The target was complement C1q-like protein 4 from Ostreidae, possibly just one domain of it: MSQDFPKSGASHTLVFDTVVTNVGNGYHSTTGIFLAPETGVYVFSWSMRLFNGEYHRAELIHNYQVMGVAYLYAPTGDHTVSETIVIQVNQGDDVYLRTQVGDNNGDIESGSGGRSIFSGWKLN

The starting design was an 83-residue minibinder: SFYFFRMKPGPVDEEVAERYIDALEAKKDDPAGQRALIAGMSDADLRSTFIYQLNDLADHGVDDKDAKAIVDAFKAETLARYQ

Predicted structure:
């Protein structure tokens, strides 16, 4: 089931509420924030599925810095964008995804035909 | 590692967040009081206030150790709730 994102107002966090894995319990769906259980080099990957006329910009934030940005406009039909980054993260650091005011419209789709995801893992 | 799917909005209620941040700043010399205030927040208020503070630091780049101490207190509560 898709959910509408508000078109106006302040930034919003992007929360992922369906767990496939959460080894080390670093991701906290109550806040949408990953708190790194160990220091290391991490890979973070996310995707957005958008439909007819929807557009969104999602930013990955690590310790108060924008580390990655994905923007997708889906003029007709289903479209998906995926972004992956590789960054050094210290134990206890916060990582999360947010939208930007004015750069989003419509739902972010997740369902049987395709899913919006967030994943991460430590390389070493 | 983690793998989640189904993205949904986590709205940030700025008015709620600003009130809580003001109260937390008033308690900057009372860490136990800050932790108690945070522990009493609903999940929605916790999300709003924690994200608001993180976004403010990210957007304004302020070297503000009082704000970062508040972030650390939010991290501790997030870990305690195990959700």
């Amino acid at each position: 089931m898709s959910q509408d994102f508000p078109k106006s107002g302040a930034s919003h966090t992007l929360v992922f509420d369906t767990v496939v894995t959460n080894v080390g319990n670093g991701y906290h769906s109550t806040t949408g924030i990953f708190l790194a259980p160990e220091t290391g080099v991490y890979v973070f990957s996310w995707s957005m599925r958008l439909f007819n006329g929807e557009y969104h910009r999602a930013e990955l934030i690590h310790n108060y810095q924008v580390m990655g940005v994905a923007y997708l406009y889906a003029p007709t039909g289903d479209h998906t964008v995926s972004e992956t980054i590789v960054i050094q993260v210290n134990q206890g650091d916060d990582v999360y995804l947010r939208t930007q005011v004015g750069d989003n419209n419509g739902d972010i789709e997740s369902g049987s035909g395709g899913r919006s995801i967030f994943s991460g893992w430590k390389l070493n | 590692s983690f793998y989640f799917f189904r993205m949904k909005p986590g709205p940030v209620d700025e008015e709620v967040a600003e009130r809580y941040i003001d109260a937390l700043e008033a308690k900057k010399d009372d860490p136990a009081g800050q932790r108690a205030l945070i522990a009493g927040m609903s999940d929605a208020d916790l999300r709003s206030t924690f994200i608001y503070q993180l976004n403010d630091l990210a957007d304004h780049g302020v070297d503000d150790k009082d704000a970062k101490a508040i972030v650390d207190a939010f991290k501790a509560e997030t870990l305690a709730r195990y959700q």

The site had two parts. The binder's first two strands paired with target strands around Thr13 to Val23 and Phe118 to Gly120, while its third and fourth helices covered a patch including target Ile33, Leu35, Tyr64, Asp94, Tyr96 and Arg98. All structures and binding effects here came from prediction, with nothing measured at the bench. Each variant was made from the best design so far, the baseline.

The first variant combined p.Phe2Met and p.Ile51Asn. Binder Phe2, in the first strand, sat among target Tyr27, Phe34, Phe44 and Phe118, and Ile51, in the third helix, lay against target Thr13, Ile33 and Tyr96. The verdict was far worse predicted binding. No reliable complex emerged. Both hydrophobic patches had probably suffered, though their shares could not be separated.

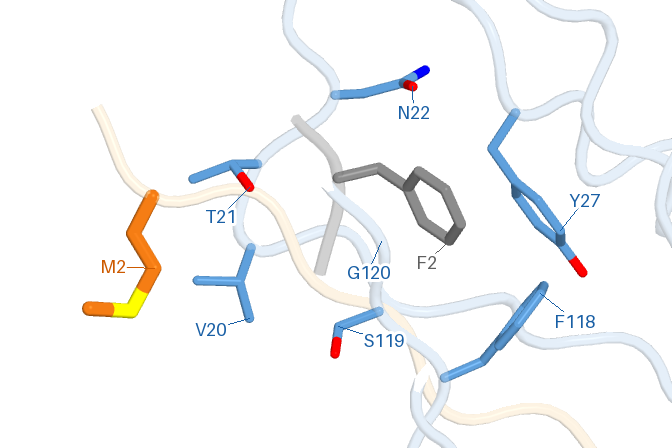
The p.Phe2Met site, superimposed on the earlier pose, with the old side chain gray, the new one orange, and target residues including Tyr27 and Phe118 blue. Here and below, any dashes link polar atoms that lie close in one sampled model; only those that persist from model to model count as bonds in the text.

Next came p.Phe2Ala, p.Lys8Leu, p.Phe50Tyr and p.Lys75Arg. Besides Phe2 in its aromatic cluster, these involved Lys8 and Lys75, salt-bridged to target Asp17 and Asp94 respectively, and Phe50, resting on target Thr31 and Ile33. Relative to the baseline, the set was predicted to strongly disfavor complex formation. The binder shifted, Ala2 made no lasting contact, and the first strand lost backbone hydrogen bonds to target Val20 and Val23. Leu8 only grazed the surface, although Tyr50 and Arg75 both engaged target Asp94. Losing the Phe2 ring may have unmoored the strand.

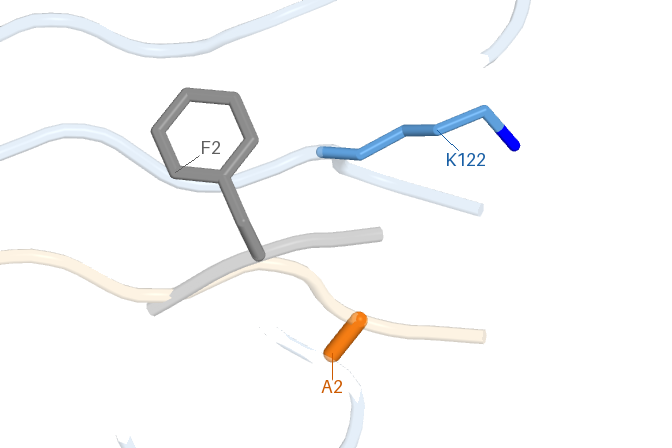
The p.Phe2Ala site, with the two binders superimposed and target Lys122 drawn.

The pair p.Phe5Tyr and p.Pro11Glu altered a first-strand ring lying over target Thr18, Val20, Arg115 and Ile117, and a loop residue that brushed target His12. Against this target, the variant was modelled to be about as good a binder as the baseline, and it was not kept. Tyr5 retained the same packing and Glu11 found no steady partner, so there was apparently room for the hydroxyl but little to gain.

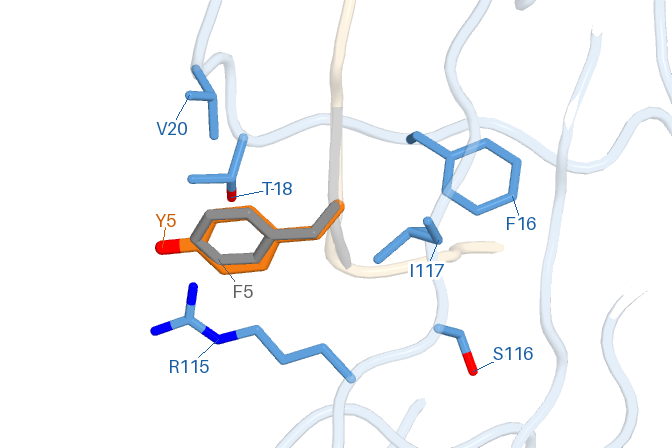
The p.Phe5Tyr replacement beside target Thr18, Val20, Arg115 and Ile117.

Another variant carried p.Phe4Tyr, p.Ile51Met and p.Leu79Phe. Binder Phe4 nestled against target Phe16, Val19, Asn22 and Tyr27, Ile51 occupied the patch around target Ile33, and Leu79, in the fourth helix, touched target Leu35. Predicted binding under these replacements was severely impaired. The binder could not be placed with confidence, so crowding by the larger rings was only a guess at the cause.

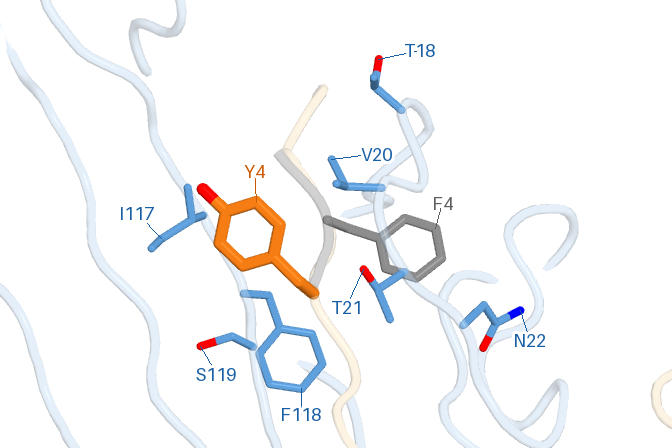
The p.Phe4Tyr replacement with target Thr18, Asn22 and Phe118.

Then came p.Met7Glu, p.Lys8Trp and p.Asn55Ile. In the second strand, Met7 touched target Leu14, Phe16, Met48 and Ile108, and Lys8 paired with target Asp17. In the third helix, Asn55 hydrogen-bonded to target Tyr96 and Arg98. Here the prediction was much weaker binding. There was no trustworthy pose to inspect, but putting a carboxylate among hydrophobic residues while removing two polar side chains was plausibly costly.

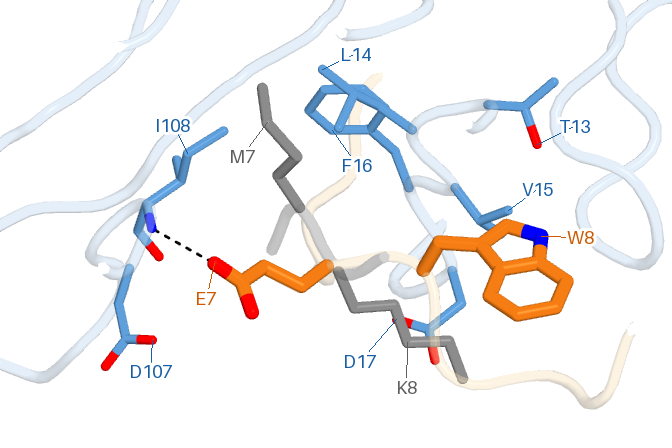
The p.Met7Glu and p.Lys8Trp replacements with target Leu14, Phe16, Asp17 and Ile108.

With p.Pro9Ile and p.Glu18Arg, the changes fell on a second-strand proline touching target Gln3 and Phe5, and a first-helix glutamate with no steady target contact. Compared with the baseline, the pair seemed in the model to favor complex formation, and both were carried forward. Ile9 lay against target His12, and binder Asn55 gained a backbone hydrogen bond to target Tyr96. Since Arg18 also made no lasting contact, Ile9 was the likelier contributor, as a beta-branched residue suits a strand better than proline does. Neither was tested alone, however.

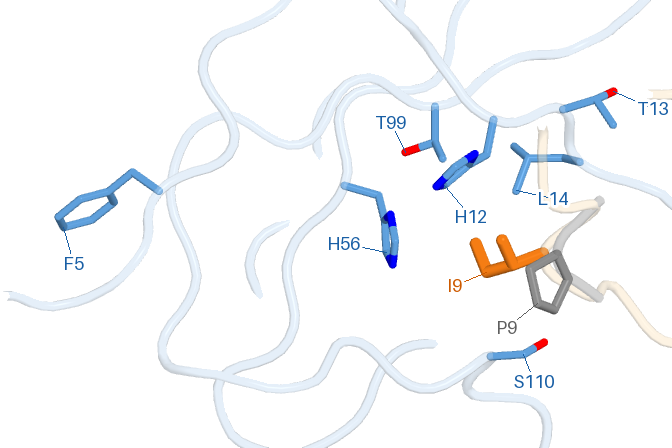
The p.Pro9Ile replacement with target Phe5, His12, Leu14 and His56.

The new baseline received p.Ser1Asn, p.Arg6Leu, p.Ile9Leu and p.Arg47Glu. Binder Ser1 contacted target Val23 and Trp121, and Arg6, between the strands, held target Asp17 by both backbone and salt bridge. Ile9 touched target His12, and Arg47 hydrogen-bonded to the backbone of target Thr30. This variant was computed to be a far worse binder than the baseline. Asn1 and Leu9 kept their contacts, but Leu6 let go of target Asp17 and Glu47 lost the hydrogen bond, suggesting that the polar losses mattered most.

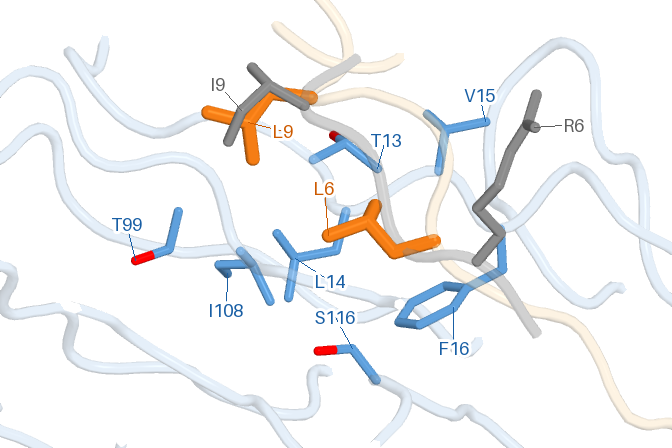
The p.Arg6Leu and p.Ile9Leu replacements with target Leu14, Phe16 and Ser116.

The replacements p.Arg6Trp and p.Ile51Lys changed that same partner of target Asp17, along with the isoleucine against target Ile33 and Tyr96. Binding under this pair was predicted to be badly impaired. No convincing arrangement was found. Tryptophan cannot form a salt bridge and lysine brings charge to a largely nonpolar contact, so either could have been responsible.

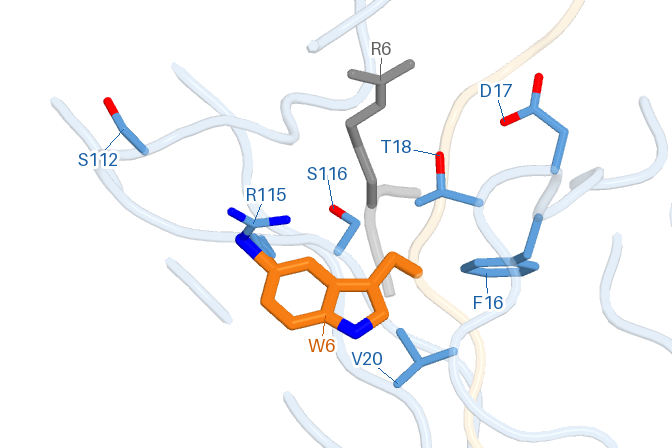
The p.Arg6Trp replacement with target Asp17, Arg115 and Ser116.

The following variant joined p.Phe5Trp, p.Arg6His and p.Leu54Val. Binder Phe5 covered target Thr18, Val20 and Ile117, Arg6 held target Asp17, and Leu54 reached from the third helix to target Ile33, Tyr64, Asp94 and Tyr96. The upshot was far poorer predicted binding. The placement was too uncertain for contacts to explain it, though valine is shorter than leucine and less comfortable in a helix.

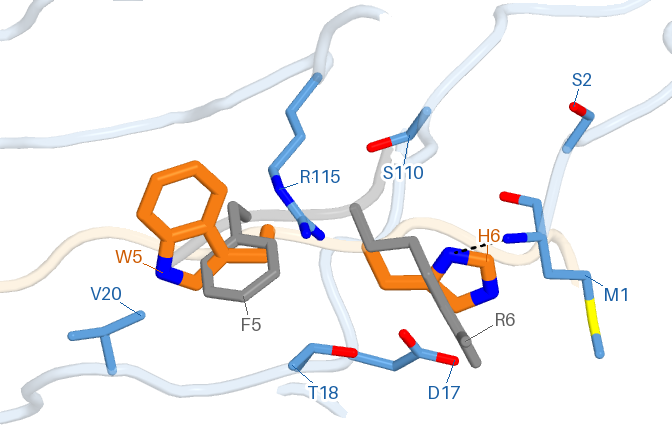
The p.Phe5Trp and p.Arg6His replacements with target Asp17, Thr18, Val20 and Arg115.

In p.Phe2His with p.Phe5Met, two first-strand rings were exchanged, one in the target's aromatic cluster and one over target Val20 and Ile117. Relative to the baseline, the modelled complex was disfavored. His2 hydrogen-bonded to target Asn22 but left the cluster, and Met5 touched only target Thr18. The new polar contact apparently did not repay the lost packing.

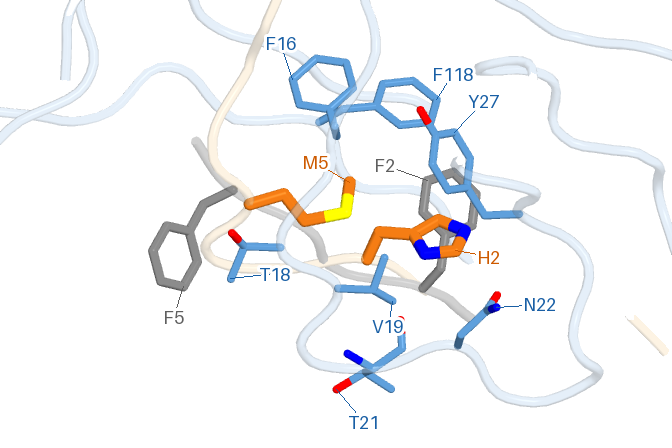
The p.Phe2His and p.Phe5Met replacements with target Thr18, Asn22, Tyr27 and Phe118.

Next were p.Arg6Asn, p.Gly10Val, p.Thr78Ser and p.Leu79Ile. Binder Arg6 was salt-bridged to target Asp17, and Gly10 offered only a backbone hydrogen bond to target Thr13. Thr78 and Leu79 both touched target Leu35, the former also reaching target His28. The variant was predicted to be a better binder than the baseline, and all four replacements were kept. Asn6 hydrogen-bonded to target Asp17, so a salt bridge there seemed dispensable. Val10 preserved the strand pairing and added packing against target Thr13 and Val15, while Ser78 hydrogen-bonded to target His28 and Ile79 leaned on it. Any of these could have contributed.

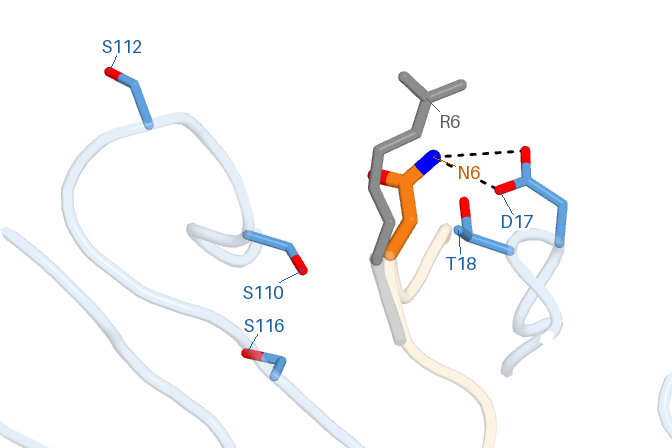
The p.Arg6Asn replacement with target Asp17, Ser110 and Ser116.

Onto that design went p.Phe2His, p.Tyr3Arg, p.Asn55His and p.Ser78Asp. Binder Phe2 filled the aromatic cluster, and Tyr3 paired with the backbone of target Val20 and Thr21. Asn55 bonded to target Tyr96 and Arg98, and Ser78 to target His28. Computed binding under this set was greatly impaired. His2 and Arg3 scarcely reached the target, whereas His55 and Asp78 remained in contact, which pointed to release of the first strand as the trouble.

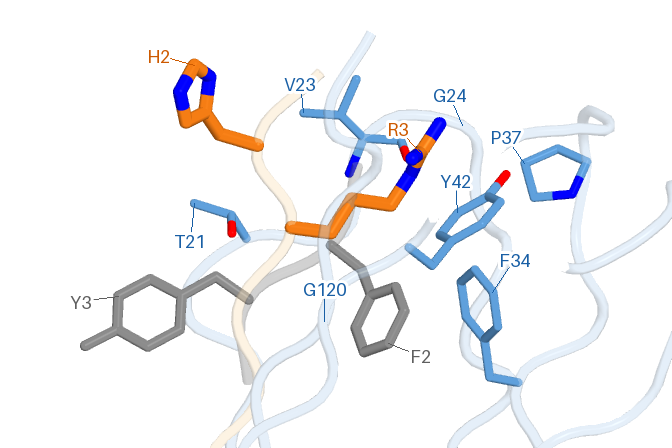
The p.Tyr3Arg and p.Phe2His sites, with the binders superimposed, and target Thr21, Val23, Phe34 and Gly120.

The trio p.Tyr3His, p.Phe4His and p.Asn55Asp followed. The Tyr3 ring lay on target Val20, Ile117 and Ser119, Phe4 sat by target Phe16, Val19 and Tyr27, and Asn55 engaged target Tyr96 and Arg98. This one came out binding worse in the prediction. Both histidines kept the backbone pairing, and Asp55 gained a salt bridge to target Arg98. However, His3 no longer touched target Ile117, and binder Val10 lost its packing on target Thr13. More polar rings may have suited these hydrophobic surfaces less well.

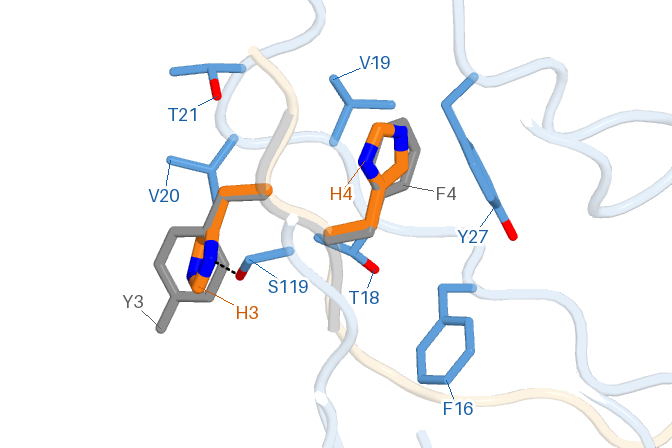
The p.Tyr3His and p.Phe4His replacements with target Phe16, Val20, Tyr27 and Ser119.

A further variant held p.Phe2Met, p.Met7Phe, p.Arg47Lys and p.Phe50Glu. Binder Phe2 occupied the aromatic cluster, and Met7 lay by target Leu14, Phe16 and Ile108. Arg47 bonded to target Thr30, and Phe50 covered target Ile33. Measured against the baseline's prediction, complex formation seemed heavily disfavored. No dependable pose remained to show why, although removing Phe2 was again a reasonable suspect.

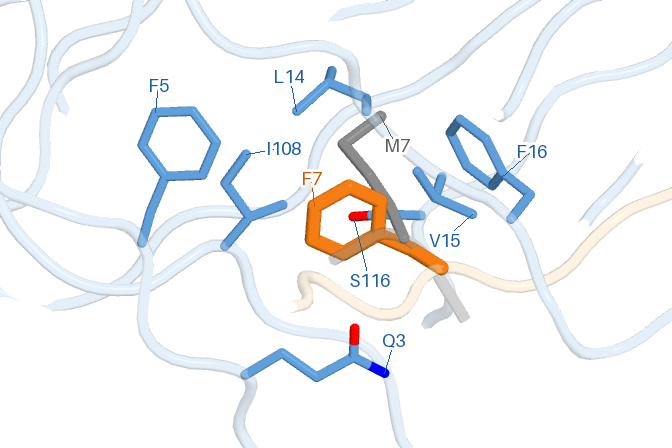
The p.Met7Phe replacement with target Leu14, Phe16 and Ile108.

Then came p.Phe4Ala, p.Met7Gly and p.Asp56Tyr. Binder Phe4 touched target Phe16, Thr18, Val19, Asn22 and Tyr27, Met7 lay in the patch around target Leu14 and Ile108, and Asp56, in the third helix, had no steady target partner. Toward the target, this was a better predicted binder than the baseline, and all three replacements were adopted. Ala4 retained its backbone bond to target Phe118 and some packing, Gly7 only skimmed the surface, and Tyr56 made no lasting contact. Binder Ile9 now also reached target His56 and Asp107. Smaller side chains perhaps let the strands settle differently, but the contacts did not fully explain the gain.

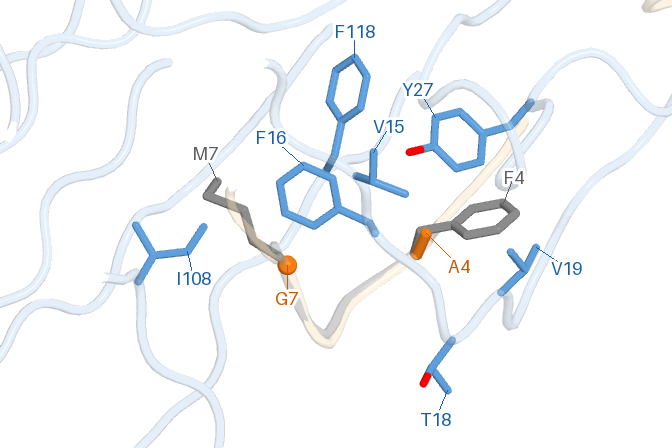
The p.Phe4Ala and p.Met7Gly replacements with target Phe16, Val19, Tyr27 and Ile108.

That baseline was given p.Ala4Tyr, p.Gly7Tyr, p.Ile9Gln and p.Tyr52Ser. Binder Ala4 faced target Phe16, Val19 and Tyr27, and Gly7 made only glancing contacts. Ile9 sat among target His12, Leu14, His56, Asp107 and Ile108, and Tyr52 touched target Ser8. Binding under these changes was expected to be impaired. Both new tyrosines added contacts, but Gln9 traded part of its packing for hydrogen bonds, Ser52 lost touch, and binder Phe5 and Asn6 lost their bonds to target Asp17. The added bulk may have disturbed the strand pairing.

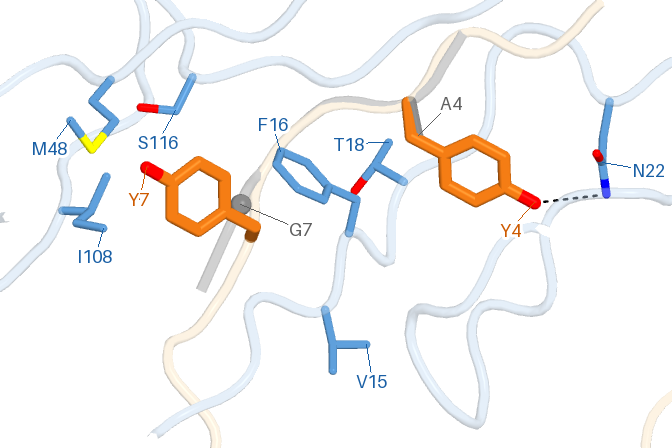
The p.Ala4Tyr and p.Gly7Tyr replacements with target Phe16, Asn22, Ile108 and Ser116.

The best design therefore carried p.Phe4Ala, p.Arg6Asn, p.Met7Gly, p.Pro9Ile, p.Gly10Val, p.Glu18Arg, p.Asp56Tyr, p.Thr78Ser and p.Leu79Ile. It was predicted to bind far better than the start, with a confidently modelled interface. Its sequence was: SFYAFNGKIVPVDEEVARRYIDALEAKKDDPAGQRALIAGMSDADLRSTFIYQLNYLADHGVDDKDAKAIVDAFKAESIARYQ

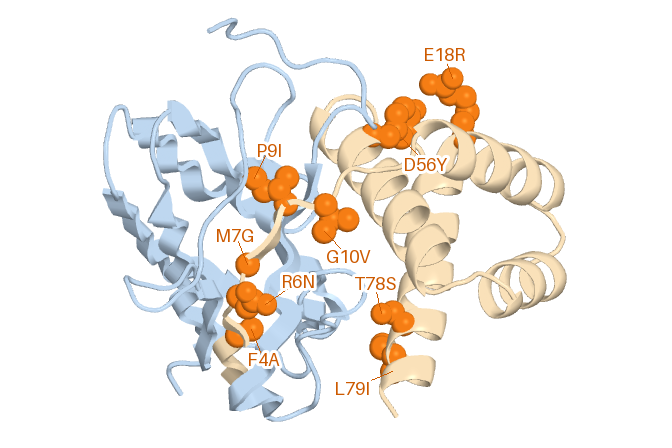
The whole final complex, with the target pale blue, the binder pale orange, and side chains differing from the start as orange spheres.

Overall, the predictions favored a binder whose first ten residues paired backbone to backbone with the target, although every variant mixed replacements and so each positional preference was an inference. They favored phenylalanine at binder position 2, in the target's aromatic cluster, since every variant with methionine, alanine or histidine there fared worse. They also favored tyrosine at 3, phenylalanine or tyrosine at 5, a partner for target Asp17 such as asparagine or arginine at 6, and beta-branched hydrophobic residues at 9 and 10. At 4 and 7, alanine and glycine sufficed, and the extra contacts made by tyrosines did not come with better predicted binding.

On the helices, the favored designs kept binder Phe50, Ile51 and Leu54 over target Ile33, with Arg47 bonded to target Thr30, Asn55 to target Tyr96 and Arg98, and Lys75 to target Asp94. The predictions argued against putting charged or polar side chains in place of the hydrophobic anchors, and against gaining side-chain contacts at the expense of strand pairing.